# Side-chain replacements in a minibinder against DNA polymerase III subunit alpha

The target was DNA polymerase III subunit alpha from Bacteroidota.

Target sequence: MAGLLVTLKYVRTVKKQIMHFAAFLDDTGEFFDSTHFPDTLQKYPFRGNGVYLLYGKIVEEFGFPSLEVERMLKLPMKADPRAK

Starting binder sequence: DLAFRLRLRSNFIDAFAAALNRAVQEKPYDDAVAYPRLSHRIFSYSRRFRSLLRSGDTDGALRIYRDFLREFGLQ

Modelled complex:
Amino acid sequence: MAGLLVTLKYVRTVKKQIMHFAAFLDDTGEFFDSTHFPDTLQKYPFRGNGVYLLYGKIVEEFGFPSLEVERMLKLPMKADPRAK
Amino acid sequence: DLAFRLRLRSNFIDAFAAALNRAVQEKPYDDAVAYPRLSHRIFSYSRRFRSLLRSGDTDGALRIYRDFLREFGLQ
């Protein structure tokens, strides 16, 4: 699943681990949430604004779907940050 | 008409994204419950906007966008 990174939010889980929520825009213009646990963040850190490719499974967080990310890669589609 | 739809889609996507970023930065919250509720409220506005554009109801889509701006403090 590919998405344009919109925002990041650090939160603590009930297990007192720090995780991130992220919001992305997919190629159809739909927003989706993603969930990044510490092990995933260590292996696949966020690398700034841009388009990412995400792999994982859909889980439900607090009544809302979220992609639990297992792997992530920033795509090299933005050579010029001024491009729209 | 189509060019207008394309511009609306691009500009409004940026506006929805900016509102989400602002809400995340301004809310003094620290738990996993508050964020998904806020994010999905914004996602709902975006979904309704896009649905109205898809059906050709440009006036309805603009009303949704104005309601969104009002609710999320984009003045």

All structures and outcomes described here were computed rather than measured, and remain plausible but untested predictions.

## L20->Y/S46->R

With L20->Y/S46->R, predicted association was disfavored relative to the parent sequence, here the starting binder. L20, in the first helix, had rested on target T7, and S46, in the second, on target F31. Both replacements added bulk and may have crowded these strand residues, but the candidate could not be placed reliably.

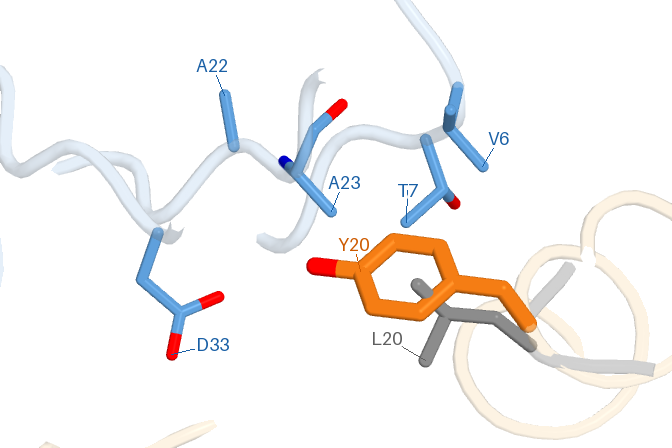
L20->Y near target V6, T7 and A23, with the old side chain gray, the new one orange and target residues blue. Only one of the repeated predictions is pictured each time, with dashes for its possible hydrogen bonds; the text counts only contacts that most of the models share.

## F43->H

Under F43->H, modelled binding was impaired. Binder F43 had lain across target A23, F31, F32 and D33, whereas the histidine form found no convincing fit. Histidine is smaller and more polar, suggesting that this largely nonpolar patch needed a hydrophobic partner and that a ring alone was insufficient.

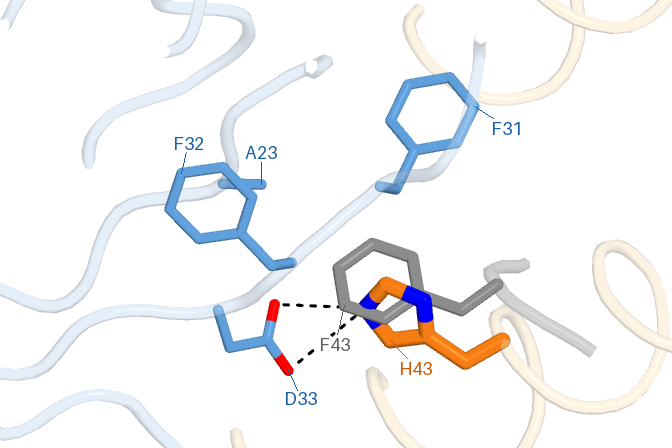
F43->H beside target A23, F31, F32 and D33.

## N21->D/F43->M

With N21->D/F43->M, predicted binding was worse, and the binder's position became uncertain. Binder N21 had hydrogen-bonded to target T7 and the backbone of V6. Aspartate lacks the amide's hydrogen-bond donor, a possible cost that this candidate could not separate from the change at 43.

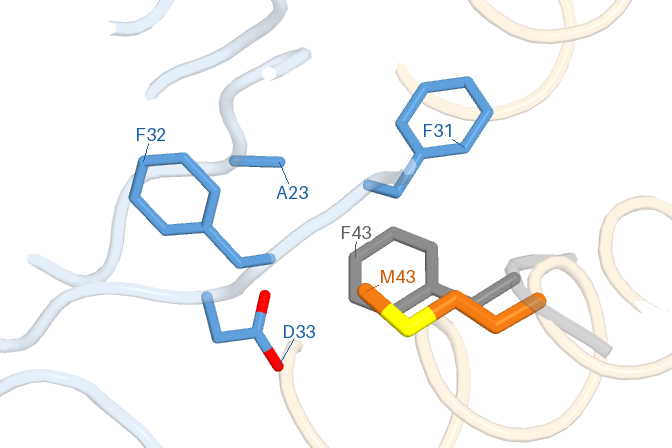
F43->M with target A23, F31, F32 and D33.

## H40->F/F43->R

The H40->F/F43->R form performed worse than the parent sequence in the model, yielding no dependable complex. Binder H40 had hydrogen-bonded to target D33 and touched F64 and P65. Phenylalanine could not supply that bond, and arginine brought charge to the hydrophobic site at 43, so either might have hurt.

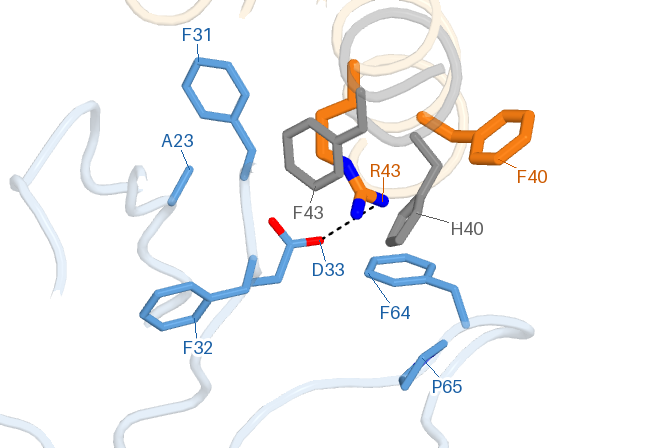
H40->F/F43->R among target F31, D33, F64 and P65.

## V33->F/S46->I

The computed effect of V33->F/S46->I on binding was negative. Binder V33 and S46 had leaned on target F62 and F31, respectively. Larger hydrophobic groups often suit aromatic neighbors, but may have lacked room here. The modelled arrangement was too uncertain to tell.

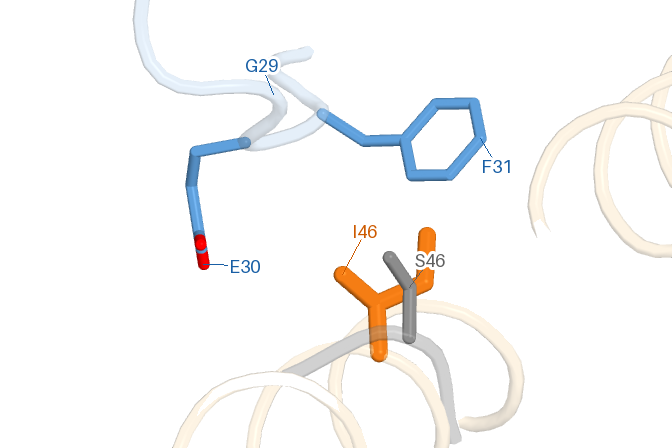
S46->I near target G29, E30 and F31.

## A32->W/R37->Y

For the binder carrying A32->W/R37->Y, association was predicted to be less favorable than for the parent sequence, and no clear binding mode emerged. Binder A32 had sat against target F21 and F62, while R37 only grazed target F64. Fitting tryptophan into an alanine's space seemed the likelier difficulty, although it was not tried alone.

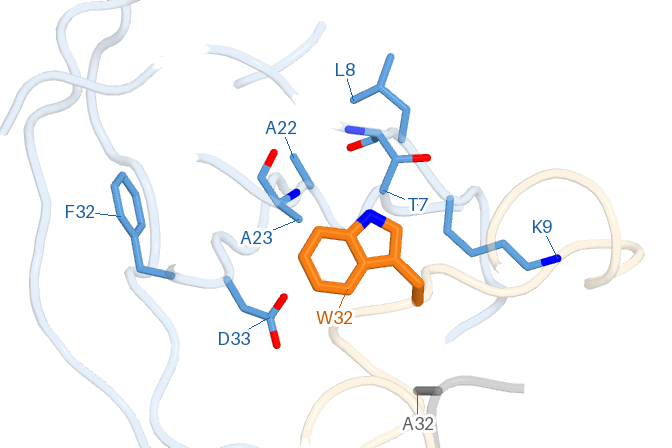
A32->W with target T7, K9, A23 and D33.

## P36->K

Under P36->K, predicted binding improved. Proline had contacted target F21 and F62. Lysine kept the F21 contact and formed salt bridges with target D33 and E61, so its hydrocarbon stem and charged tip apparently suited an aromatic surface bordered by acids. Removing a proline may also have steadied the second helix.

Elsewhere, binder V24 reached target L8, and binder Y29 met target R12 through packing and a backbone hydrogen bond. Hydrogen bonds were lost from binder N21 to target V6, and from binder Y35 and S39 to target D33. This candidate became the parent sequence.

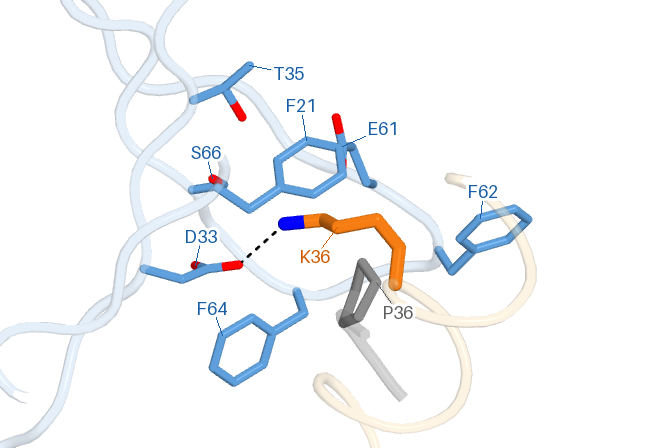
P36->K among target F21, D33, E61 and F62.

## V24->S/R50->Q

Under V24->S/R50->Q, modelled binding was essentially unaffected. Serine gave up valine's packing against target T7 and L8, but hydrogen-bonded to the L8 backbone and kept the K9 contacts. Glutamine lost arginine's salt bridge to target E30 and bonded to the backbone of G29 instead of T28. The new polar contacts may have offset the losses, and the parent sequence was retained.

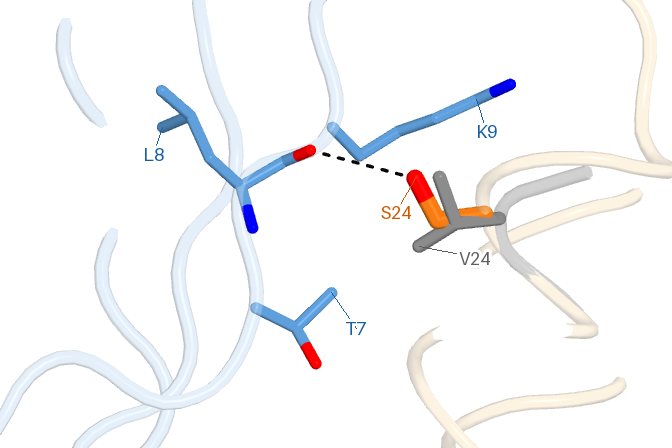
V24->S beside target T7, L8 and K9.

## Y29->D/F43->M

The Y29->D/F43->M form was predicted to perform on a par with the parent sequence and was not kept. In the binder's loop, D29 preserved the backbone bond to target R12 and added a salt bridge to it. M43 reached the same target residues as phenylalanine, consistent with a need for hydrophobic bulk there, though one replacement could have masked the other's cost.

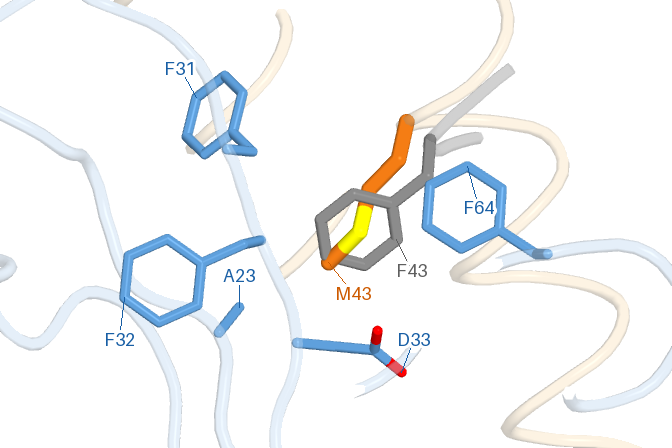
F43->M against target A23, F31, F32, D33 and F64.

## K36->Y/S44->M

The effect of K36->Y/S44->M on predicted binding was strongly negative, leaving no well-defined complex. Tyrosine could not reproduce the salt bridges from binder K36 to target D33 and E61. Since binder S44 had only brushed target F64, the lost charge was the more likely cause, although methionine may have contributed.

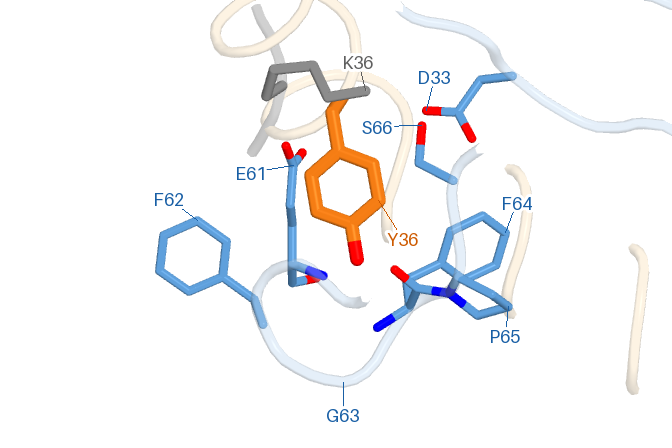
K36->Y near target D33, E61, F62 and F64.

## N21->S/A32->E

With N21->S/A32->E, computed association was disfavored relative to the parent sequence. The shorter serine lost the hydrogen bond to target T7, while glutamate kept contact with target F21 and added V11. Either the missing bond or a charge set against nonpolar side chains could have explained the decline.

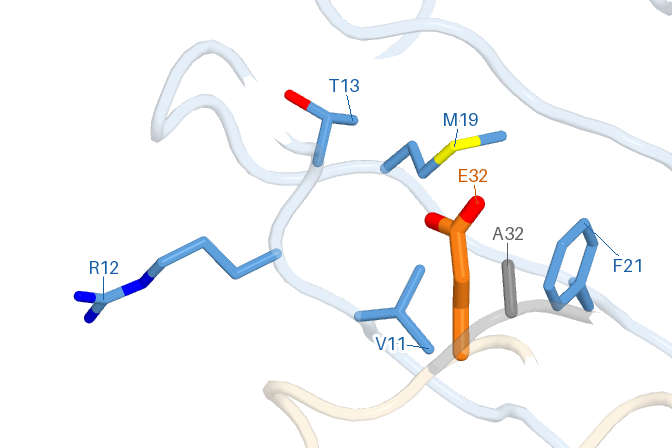
A32->E beside target V11, R12 and F21.

## F16->M/R50->V

Under F16->M/R50->V, predicted binding was preserved, and the parent sequence stayed unchanged. Methionine took over phenylalanine's contact with target F31. Valine still lay against target G29 and E30, without arginine's salt bridge or its bond to the target T28 backbone, which suggested that those polar interactions were dispensable.

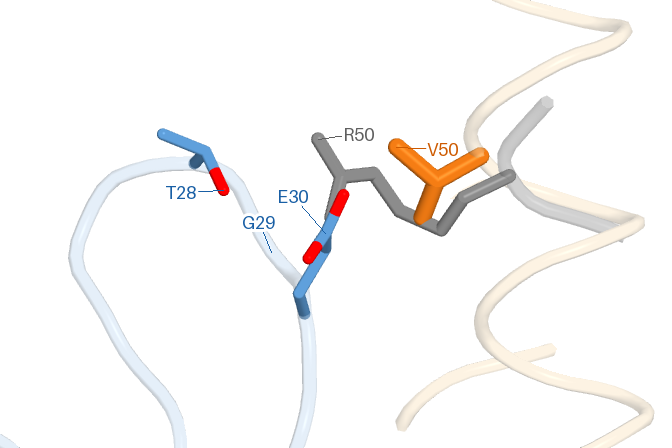
R50->V beside target T28, G29 and E30.

## Y29->D/R50->N

With Y29->D/R50->N, modelled binding was better. D29 kept the backbone bond to target R12 and now rested against Y10. N50 stayed in touch with target E30, whose salt bridge passed to binder R54, while binder N21 traded its hydrogen bond to target T7 for packing. An acid probably suited the neighborhood of target K9 and R12, but neither replacement was tested alone. Both were carried forward.

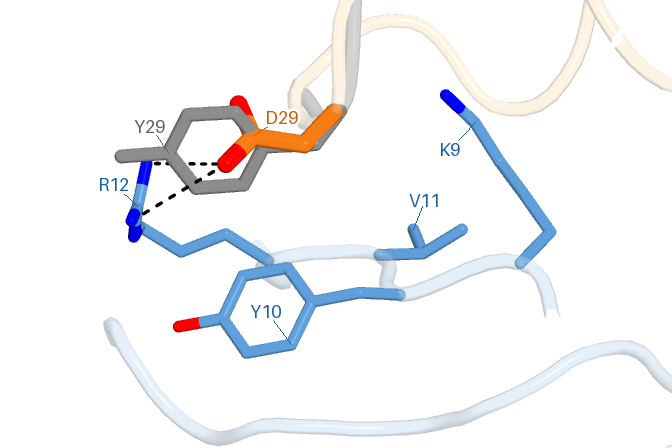
Y29->D alongside target K9, Y10, V11 and R12.

## V24->I/P28->W

The V24->I/P28->W form performed far worse than the parent sequence in the prediction. Isoleucine still touched target K9, but the hydrogen bond from its backbone was gone, as was the backbone bond between binder D29 and target R12. Tryptophan, like proline, scarcely reached target K9. Added bulk or the loss of proline's rigidity may have displaced the loop.

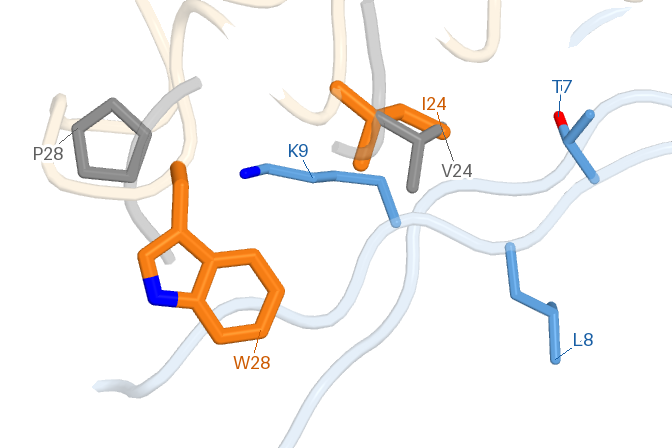
V24->I/P28->W near target T7, L8 and K9.

## V24->A

The predicted effect of V24->A on binding was strongly negative, with no trustworthy placement of the binder. Valine's packing against target K9 may have held its own backbone in position to hydrogen-bond there. Serine had been tolerated in an earlier pair, perhaps because its hydroxyl bonded to target L8, a compensation unavailable to alanine.

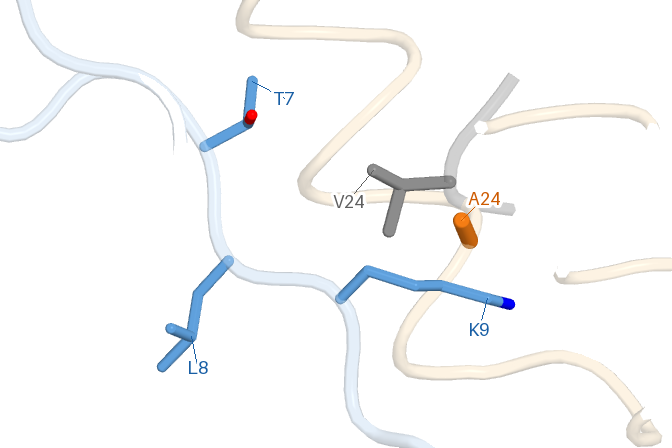
V24->A with target T7, L8 and K9.

## P28->E/Y35->N

For the binder carrying P28->E/Y35->N, modelled association was heavily disfavored relative to the parent sequence, and its geometry was unresolved. Binder Y35 had covered target K9 and F21, which the short, polar asparagine probably could not do. Binder P28 made little contact, but its loss may have loosened the loop.

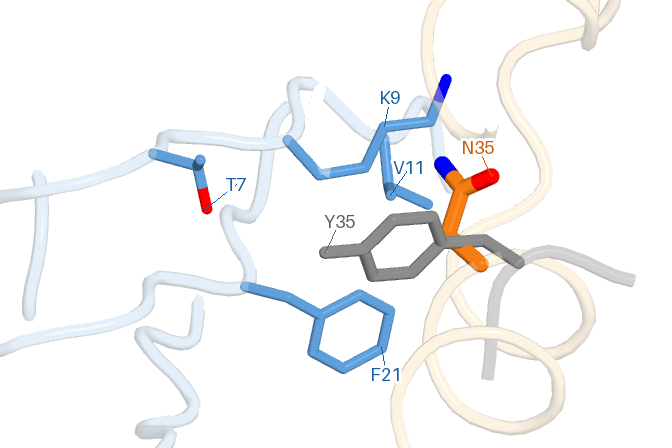
Y35->N among target T7, K9, V11 and F21.

## L20->I/H40->A

Under L20->I/H40->A, predicted binding improved, and both replacements were kept. Isoleucine maintained the contact with target T7, while alanine largely withdrew from target F64. Binder N21 regained its hydrogen bond to target T7, and binder R37 settled against target F62. The direct contacts did not explain the gain, though the altered side chains may have let the helices seat better.

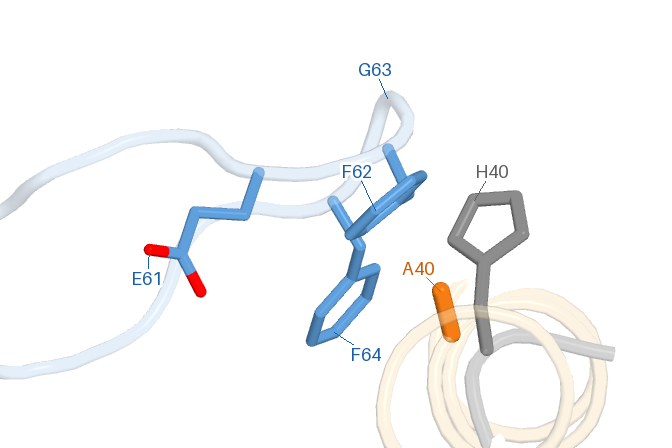
H40->A near target E61, F62 and F64.

## What the predictions favored

The best design combined L20->I/Y29->D/P36->K/H40->A/R50->N. Its interface was confidently modelled, and it was predicted to bind far better than the starting binder.

Final binder sequence: DLAFRLRLRSNFIDAFAAAINRAVQEKPDDDAVAYKRLSARIFSYSRRFNSLLRSGDTDGALRIYRDFLREFGLQ

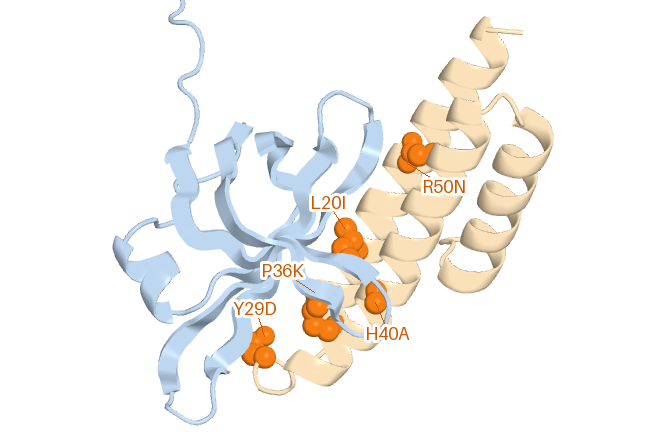
The final complex, with the target pale blue, the binder pale orange and side chains that differ from the start as orange spheres.

The clearest predicted preference was for lysine at binder position 36, lying over target F21 and reaching the acids D33 and E61. The predictions also favored hydrophobic bulk at 43, over target A23, F31 and F32, and valine at 24, against target K9. Paired replacements gave more tentative support to binder Y35 across target K9 and F21, binder I20 and N21 at target T7, and an acidic binder D29, which in the final model formed a salt bridge with target K9 and a backbone bond with R12. A small residue at 40 was compatible with the best fit, position 50 accepted varied side chains, and methionine could stand in at 16 or 43 in some combinations.

The predictions argued against histidine or arginine at 43, alanine at 24, and giving up K36. Pairs that enlarged binder A32 or S46, or replaced the loop's P28, also fared poorly, so the models favored leaving those positions alone.